# Substitutions in a minibinder directed at a thioesterase

The target was a thioesterase, or possibly one domain of it. Its binding site comprised a largely hydrophobic N-terminal helix, a tryptophan-bearing patch flanked by arginines, and a nonpolar surface beside a β-strand.

Target sequence: MYPFLRMIKELAKNANASPLPVTGTHVSHHRCWPWDLDLWRELNNGRTLTLYDLGRIPLAGRTGLTRVLLKNRWGLTMAGASVRYRKRIKMFERVEMHSRLVGWDDRFFYVEQSMWKGGDCANQIVYRSAVTDRNGIVSTDRVREALGHVDRPPQLPSWVQAWIDADAMRPWPPEQPPHEAQAENSAANVA

Starting binder, a three-helix design of 65 residues: HYTVEELAEIIEKEAKEQIKELKEEYPKSDASPDDLKEAVKEILSVKKVNKEAIKELVELLRVFR

The predicted pose of the binder on its target:
Amino acid sequence: MYPFLRMIKELAKNANASPLPVTGTHVSHHRCWPWDLDLWRELNNGRTLTLYDLGRIPLAGRTGLTRVLLKNRWGLTMAGASVRYRKRIKMFERVEMHSRLVGWDDRFFYVEQSMWKGGDCANQIVYRSAVTDRNGIVSTDRVREALGHVDRPPQLPSWVQAWIDADAMRPWPPEQPPHEAQAENSAANVA
Amino acid sequence: HYTVEELAEIIEKEAKEQIKELKEEYPKSDASPDDLKEAVKEILSVKKVNKEAIKELVELLRVFR
């Protein structure tokens, strides 16, 4: 179940939060609840991705992105993610979540988030996101102009650039399983 | 597409289910009494759900995908 309660609380907490610069960091605090657990009674890996919304959506509000999206009737869509899990998070444990824009290319914005447990980083993600309208992807130049942010981005972390380069090599769609080839071979054997 | 009323109903149902599950799971945990007290306080504060925050979430669901 999507965490509507926690989302509403984050929105209420941040209704009067000070604005952030476009590359500023939003810091938030969250608790692992019983309904966030996997079979091993630790924070579920998929649920971790859901909980990152609780930091990313207020980040968008505080940087002015949400207002820009609403004004222009633009959407924001996740196009990909790279995630690293290092430390388990148990029921009722608290985490500090950091959320920030780390850069962009011509089509995508890259947001880094991390969860911290007692000073140790438990997991980290980088999102690839696109702003969209009815015609497809809205260029990052248009979005930055609407935000009033004309500066070129800081250079993306080298590992993020390497991820982008590797992803450009991925075939789409994925290679189809060979069971269709087996069916054809079976027909040839009958013949 | 959620209306404000539909989302408020979902949130109230979520709160009831979470309180029920918390009551079931607390005896099975090694959580400290202070941690549990804070957890219960966090869930129970949902009864003060802000109508403005619900309206904001309805708008946000139209742009975040």
């Amino acid at each position: 179940m999507y965490p509507f309660l926690r989302m509403i609380k984050e929105l209420a907490k941040n209704a009067n939060a000070s604005p952030l610069p476009v590359t500023g960091t939003h810091v938030s605090h969250h608790r692992c609840w019983p309904w966030d657990l996997d079979l091993w009674r630790e924070l579920n890996n998929g649920r971790t991705l859901t909980l990152y919304d609780l930091g990313r959506i207020p980040l968008a509000g505080r940087t002015g992105l949400t207002r820009v999206l609403l004004k222009n009737r633009w959407g924001l869509t996740m196009a990909g993610a790279s995630v690293r899990y290092r430390k388990r998070i148990k029921m009722f444990e608290r985490v500090e979540m950091h959320s920030r824009l780390v850069g962009w290319d011509d089509r995508f914005f890259y947001v880094e988030q991390s969860m911290w447990k007692g000073g140790d980083c438990a997991n980290q993600i980088v999102y690839r996101s696109a702003v969209t309208d009815r015609n497809g992807i809205v260029s990052t130049d248009r979005v930055r102009e609407a935000l009033g942010h004309v500066d070129r981005p800081p250079q993306l972390p080298s590992w993020v650039q390497a991820w982008i380069d590797a992803d450009a090599m991925r075939p789409w769609p994925p290679e189809q399983p060979p069971h269709e080839a087996q069916a054809e071979n079976s027909a040839a054997n009958v013949a | 597409h959620y209306t404000v009323e539909e989302l408020a109903e979902i949130i109230e149902k979520e709160a009831k289910e979470q309180i029920k599950e918390l009551k079931e799971e607390y005896p099975k945990s090694d959580a400290s009494p202070d941690d549990l007290k804070e957890a219960v306080k966090e869930i129970l504060s949902v009864k003060k759900v802000n109508k403005e925050a619900i309206k904001e979430l309805v708008e946000l669901l139209r742009v975040f995908r």

All structures and binding effects were computed predictions rather than measurements. In each round, a script introduced substitutions into the best design so far, and only predicted improvements were carried forward. Because substitutions came in groups, explanations for individual positions are inferences.

## Round 1: Q18E+A39Q+I54L

Variant Q18E+A39Q+I54L had lower predicted affinity than the starting design. Glu18 added a hydrogen bond to target Trp35, and Gln39 reached target Arg31 and Phe92 as well as Trp33, the alanine's sole partner. Leu54 stayed against target Ile8, but binder Leu57 lost target Met7. The altered branching at position 54 may have disturbed nearby packing.

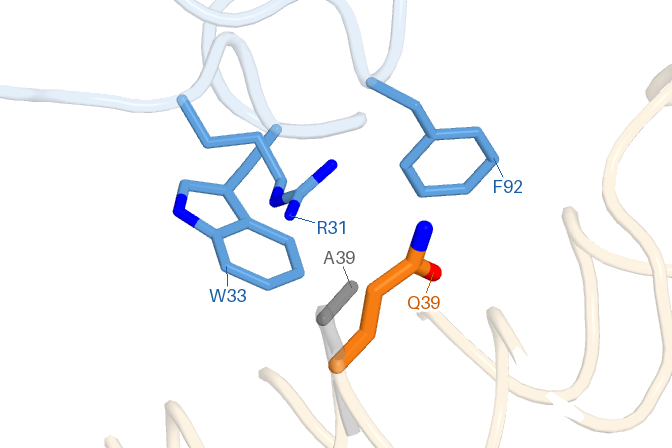
A39Q, with the old side chain in gray, the new one in orange, and target Arg31, Trp33 and Phe92 in blue. Here and below, any dashes link polar atoms that lie close in one sampled model; the text counts only contacts that most of the models share.

## Round 2: E21L+E25D+L60Q

When E21L+E25D+L60Q was introduced, predicted binding was essentially unchanged, and the starting design was retained. Positions 21 and 25 both lost target Pro34, although Leu21 still met target Trp35 and Asp25 preserved the salt bridge to target Arg41. Gln60 kept target Leu11, reached target Ile57 and replaced packing against target Thr66 with a hydrogen bond. Gains and losses may have cancelled.

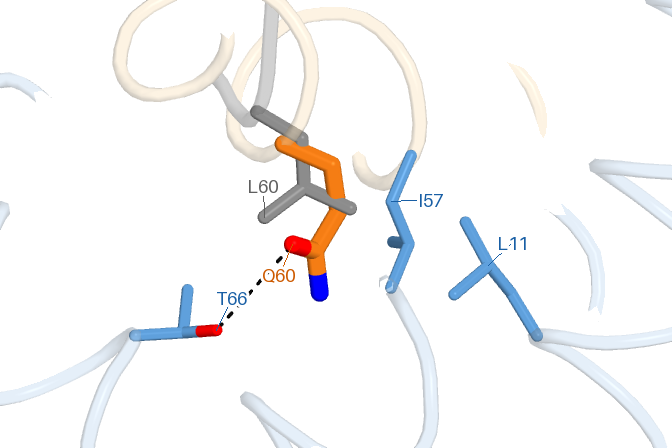
L60Q with target Leu11, Ile57 and Thr66.

## Round 3: Y26A+V46T

The Y26A+V46T variant was predicted to bind more tightly and became the best design so far. Tyr26 had made no consistent contact, and Ala26 only grazed target Phe92. Thr46, similar in shape to valine but bearing a hydroxyl, rested against target Leu5 as before. These contacts did not explain the gain.

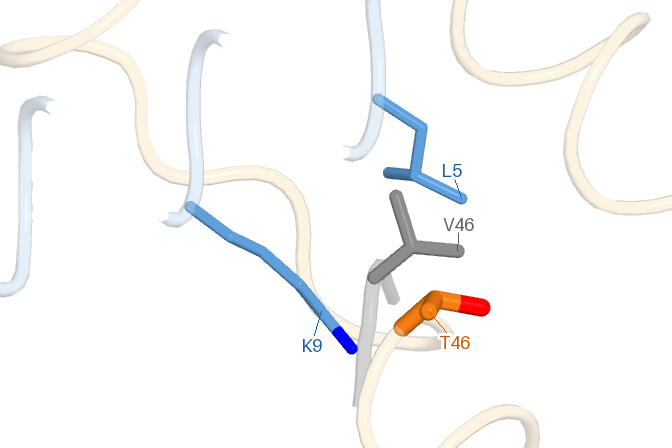
V46T with target Leu5 and Lys9.

## Round 4: E25F+S45W+V63W

Variant E25F+S45W+V63W had far lower predicted affinity than the best design so far and could not be placed reliably on the target. Phenylalanine removed the charge that had paired Glu25 with target Arg41. Ser45 had brushed target Lys9, while Val63 had lain against target Leu69 and Leu70, its backbone hydrogen-bonded to that of target Leu76. Either position may have lacked room for tryptophan.

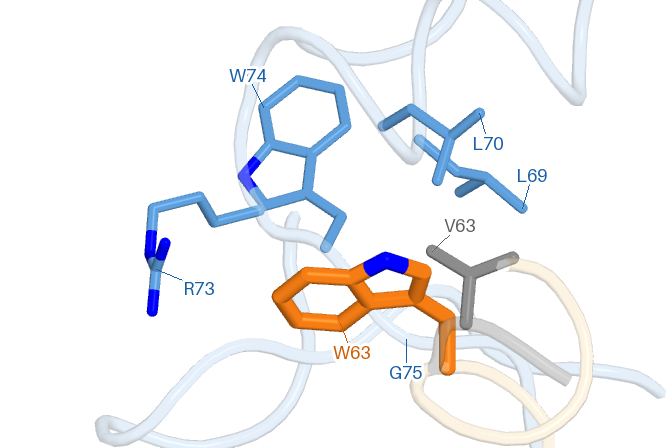
V63W with target Leu69, Leu70, Arg73, Trp74 and Gly75.

## Round 5: E9R+I11V+E59K

When E9R+I11V+E59K was introduced, predicted binding improved, and all three substitutions were kept. The smaller Val11 preserved the isoleucine's contacts with target Phe4, Leu5 and Ile8. Lys59 settled against target Leu70, which glutamate had scarcely reached, and binder Asn50 gained target Ala12. Position 9 had no stable contact before or after. Lysine's longer aliphatic chain may have suited the nonpolar leucine.

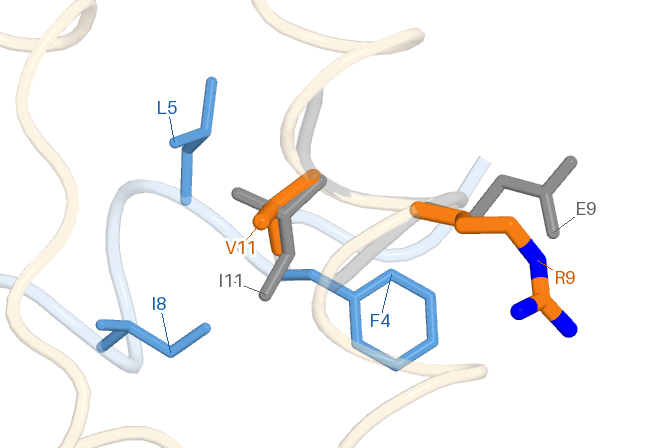
I11V and E9R with target Phe4, Leu5 and Ile8.

## Round 6: E14Q+A31Y+R62K

The E14Q+A31Y+R62K variant was predicted to bind far less tightly than the best design so far. Glu14 had hydrogen-bonded to the backbone of target Phe4 and Leu5. Gln14 bonded to that of target Tyr2 and Leu5 instead and lost packing against target Met1 and Leu5. A carboxylate suits the free backbone NH groups at the start of a helix, so a neutral amide was plausibly a poorer partner. Tyr31 kept target Phe92, Lys62 lost a marginal contact with target Leu70, and several other contacts shifted.

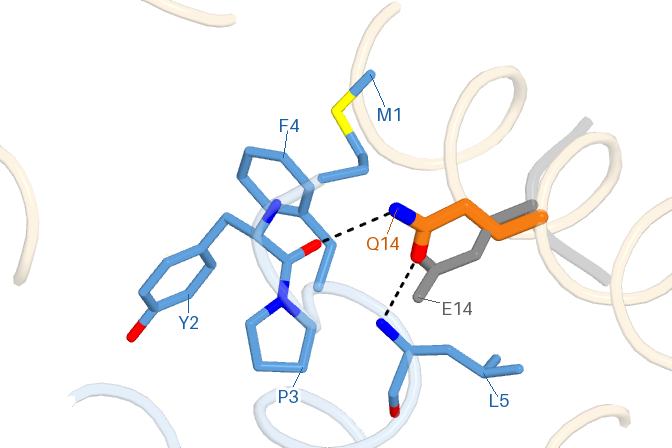
E14Q with target Met1 through Leu5.

## Round 7: A39G+E42K

Variant A39G+E42K showed a large drop in predicted affinity. Ala39 had contacted target Arg31, Trp33 and Phe92, whereas glycine, which also tends to destabilize helices, only skimmed Trp33. Lys42 gave up the glutamate's salt bridge to target Arg31 and its packing against target Trp33, and lay near target Lys9. Lost packing and charge repulsion could both have contributed.

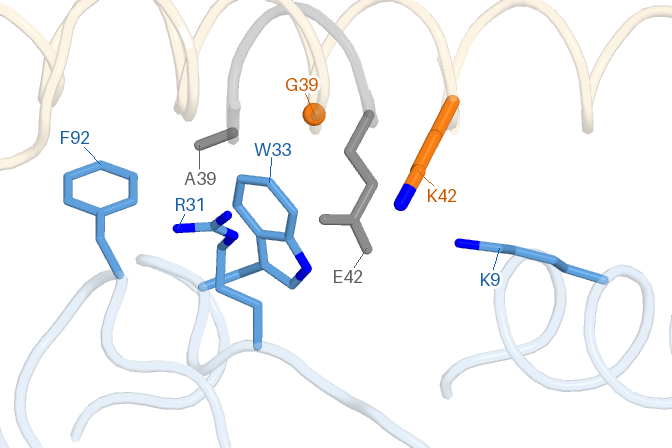
E42K and A39G with target Lys9, Arg31, Trp33 and Phe92.

## Round 8: V11W+Q18T+K28D

When V11W+Q18T+K28D was introduced, predicted binding was greatly weakened, and no dependable binding orientation emerged. Val11 had fitted among target Phe4, Leu5 and Ile8, a space that accepted isoleucine but was perhaps too tight for tryptophan. Gln18 had rested on target Trp35 and Lys28 had lightly touched target Arg41, so those changes may also have mattered.

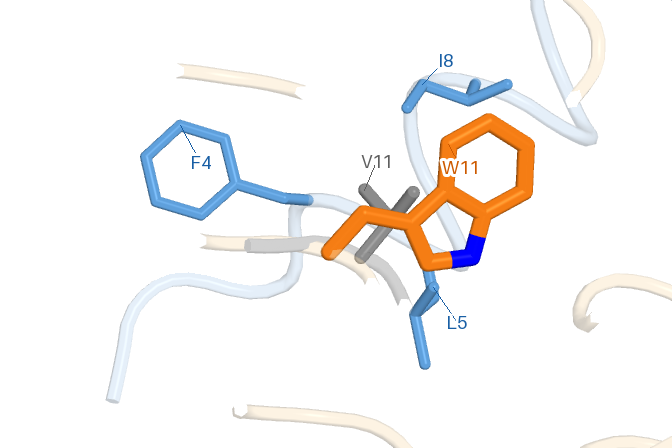
V11W with target Phe4, Leu5 and Ile8.

## Round 9: E21Y+I43L+E56V

The E21Y+I43L+E56V variant was predicted to bind less tightly than the best design so far. Tyr21 retained target Pro34 and Trp35, Leu43 retained target Trp33 and Trp35, and Val56 engaged target Leu11 more fully than glutamate had. The contacts offered no clear reason for the decline.

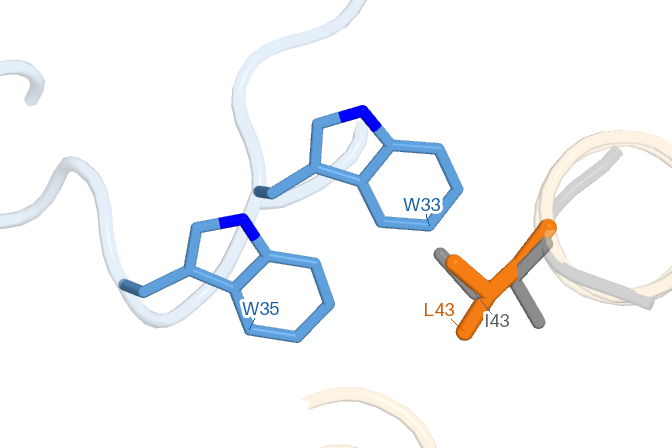
I43L with target Trp33 and Trp35.

## Round 10: A53V+L60M

Variant A53V+L60M had reduced predicted affinity. Val53 added target Leu11 to the alanine's partners, Ile8 and Ala12, and Met60 reached target Ile57 while keeping Leu11. Although binder Val49 gained target Ile8, binder Val11, Asn50 and Ile54 lost target Phe4, Ala12 and Ile8, respectively. The larger or longer side chains may have displaced neighboring packing along the target helix.

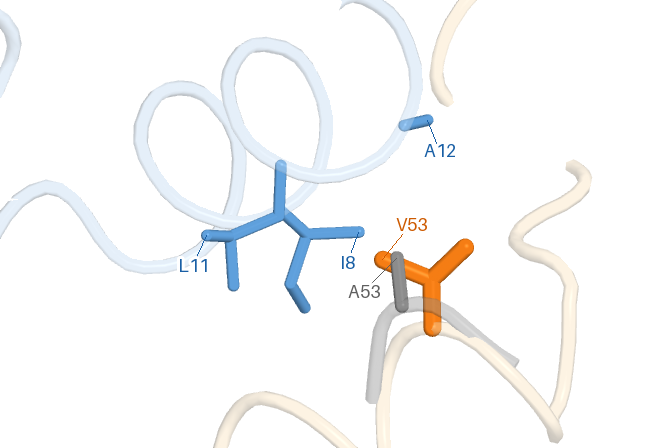
A53V with target Ile8, Leu11 and Ala12.

## Round 11: Q18E+E42D+E56R

When Q18E+E42D+E56R was introduced into the best design so far, modelled binding weakened. Glu18 again added a hydrogen bond to target Trp35, Asp42 kept both target Trp33 and the salt bridge to target Arg31, and position 56 remained at the fringe of target Leu11. The contacts left the loss unexplained, though the extra hydrogen bond had also accompanied a decline in round 1.

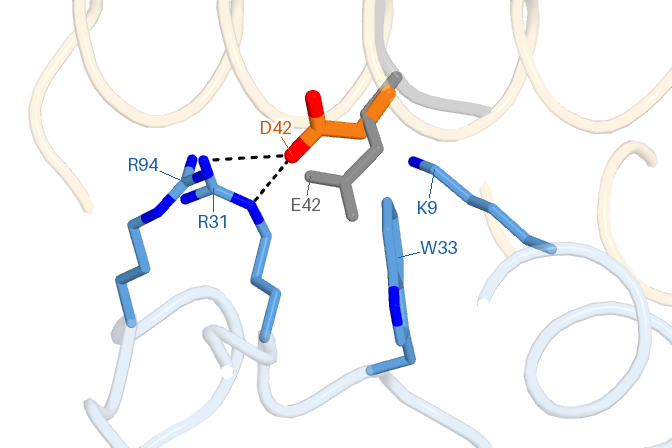
E42D with target Lys9, Arg31, Trp33 and Arg94.

## Round 12: L7F+E14Q+E21W

The L7F+E14Q+E21W variant was predicted to bind much less tightly. Phe7 kept target Phe4, and Trp21 kept target Pro34 and Trp35. Gln14, however, exchanged the hydrogen bonds to the backbone of target Phe4 and Leu5 for bonding to that of target Tyr2, and the binder's own Tyr2 and Val11 lost target Phe4. As in round 6, this suggested that the carboxylate helped seat the binder on the target helix.

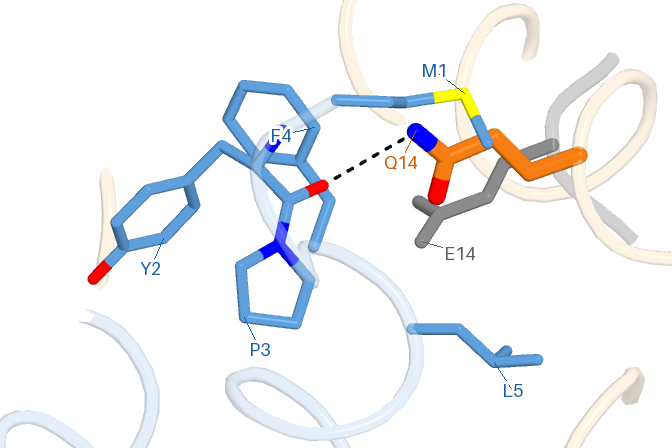
E14Q with target Met1, Tyr2, Pro3, Phe4 and Leu5.

## Round 13: E21L+I43E

Variant E21L+I43E had lower computed affinity than the best design so far. Leu21 preserved contacts with target Pro34 and Trp35. Ile43 had spanned target Trp33 and Trp35, but Glu43 met only Trp33, which binder Glu42 no longer touched. Since E21L had been part of a neutral variant in round 2, placing a charge against the aromatic rings seemed the likelier cause.

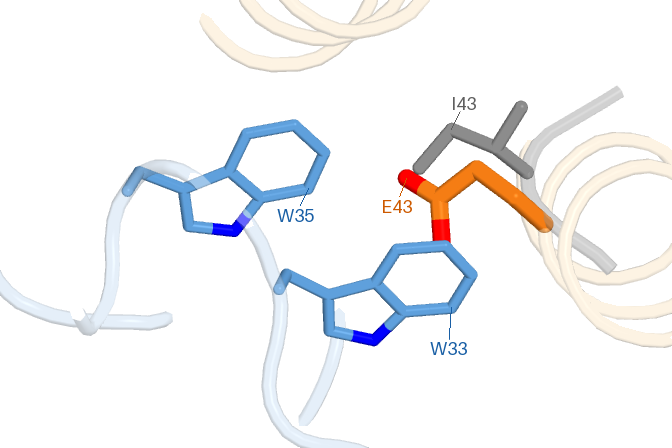
I43E with target Trp33 and Trp35.

## Round 14: E25D+D35R+K59T

When E25D+D35R+K59T was introduced, predicted binding weakened. Asp25 kept target Pro34 but lost the salt bridge to target Arg41, the reverse of round 2, suggesting that aspartate was too short to hold both. Arg35 replaced a faint contact with target Arg31 by packing against target Phe92 and pairing with target Glu93, while Thr59 stayed on target Leu70. The new salt bridge apparently did not compensate.

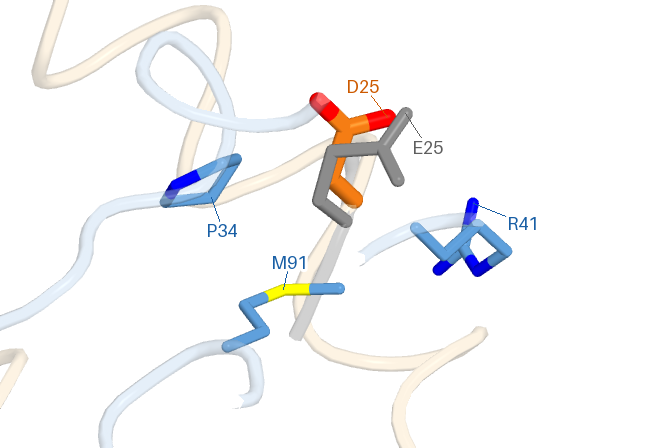
E25D with target Pro34, Arg41 and Met91.

## Round 15: E14L+Q18V+A39W

The E14L+Q18V+A39W variant was predicted to bind far less tightly. Leu14 still touched target Met1, Phe4 and Leu5, but its side chain could not hydrogen-bond to their backbone. Val18 kept target Trp35, and Trp39 kept target Arg31, Trp33 and Phe92. Nearby, binder Leu36 lost target Phe92, and binder Glu42 switched its salt bridge from target Arg31 to Lys9. Both the missing hydrogen bonds and crowding by tryptophan were plausible causes.

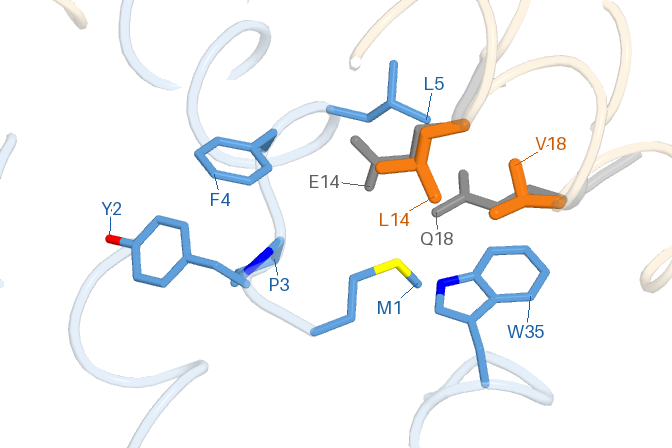
E14L and Q18V with target Met1 through Leu5 and Trp35.

## Round 16: A39Y+L60I+F64I

Variant A39Y+L60I+F64I had higher predicted affinity and became the best design so far. Tyr39 offered a broader surface to the alanine's partners, target Arg31, Trp33 and Phe92, and binder Glu42 gained packing against that arginine. Ile60 kept target Leu11 and added target Ile57. Ile64 retained target Ile57 and Leu76 while trading target Ala60 for Leu69. A closer fit at either patch may have helped, although reaching target Ile57 had not sufficed in rounds 2 and 10.

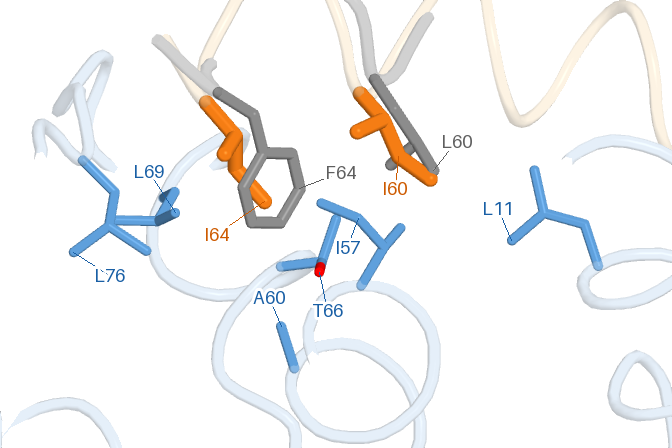
F64I and L60I with target Leu11, Ile57, Ala60, Thr66, Leu69 and Leu76.

## Round 17: K51G+L57F

When K51G+L57F was introduced, predicted binding was essentially unchanged, and neither substitution was kept. Position 51 made no lasting contact as lysine or glycine. Binder Phe57 added target Tyr2 and Phe4 to the leucine's partners, Met7, Ile8 and Leu11. Either the extra contact contributed little, or a glycine in the helix offset it.

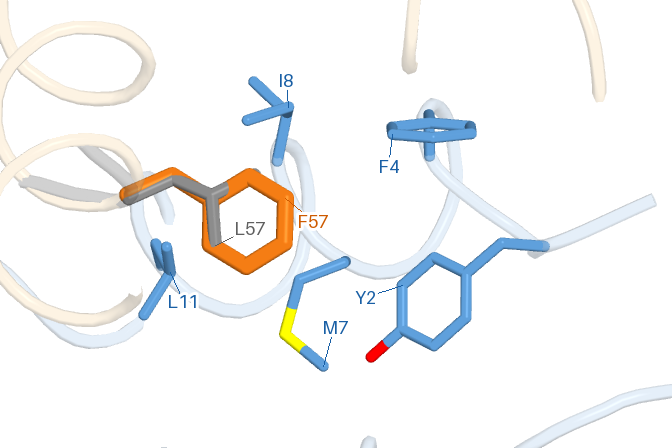
L57F with target Tyr2, Phe4, Met7, Ile8 and Leu11.

## The resulting design and the target's preferences

The best design overall came from round 16. It carried E9R+I11V+Y26A+A39Y+V46T+E59K+L60I+F64I, had a confidently modelled interface, and was predicted to bind far better than the starting design.

Final sequence: HYTVEELARIVEKEAKEQIKELKEEAPKSDASPDDLKEYVKEILSTKKVNKEAIKELVKILRVIR

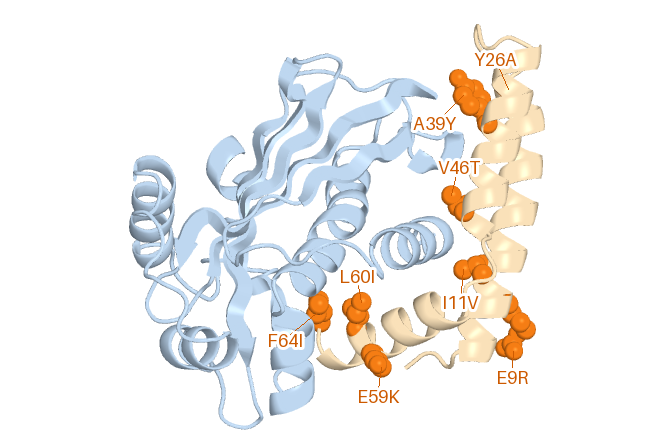
The final complex, with the target in pale blue, the binder in pale orange, and side chains that differ from the start as orange spheres.

Along the target's N-terminal helix, the predictions favored glutamate at binder position 14, hydrogen-bonded to the backbone of target Phe4 and Leu5. Every variant lacking it fared far worse, although each carried other substitutions. Small or medium aliphatic side chains at binder positions 7, 10, 11, 53, 54 and 57 covered the helix's hydrophobic face.

At the aromatic patch, the predictions favored binder Gln18 against target Trp35, nonpolar Ile43 across both tryptophans, and Tyr39 in combination with the isoleucines introduced alongside it. Binder Glu25 and Glu42 supplied the charge and reach to pair with target Arg41 and Arg31 while packing against neighboring rings. At the binder's C-terminus, β-branched Ile60, Val63 and Ile64 suited the nonpolar surface, with the backbones of Val63 and Arg65 hydrogen-bonded to target Leu76.

The predictions disfavored variants with tryptophan at binder position 11 or at 45 and 63, glycine or tryptophan at 39, a positive charge at 42, or a carboxylate at 43. Added contacts alone did not reliably improve predicted binding, which tended to fall when existing hydrogen bonds, salt bridges or neighboring packing were sacrificed.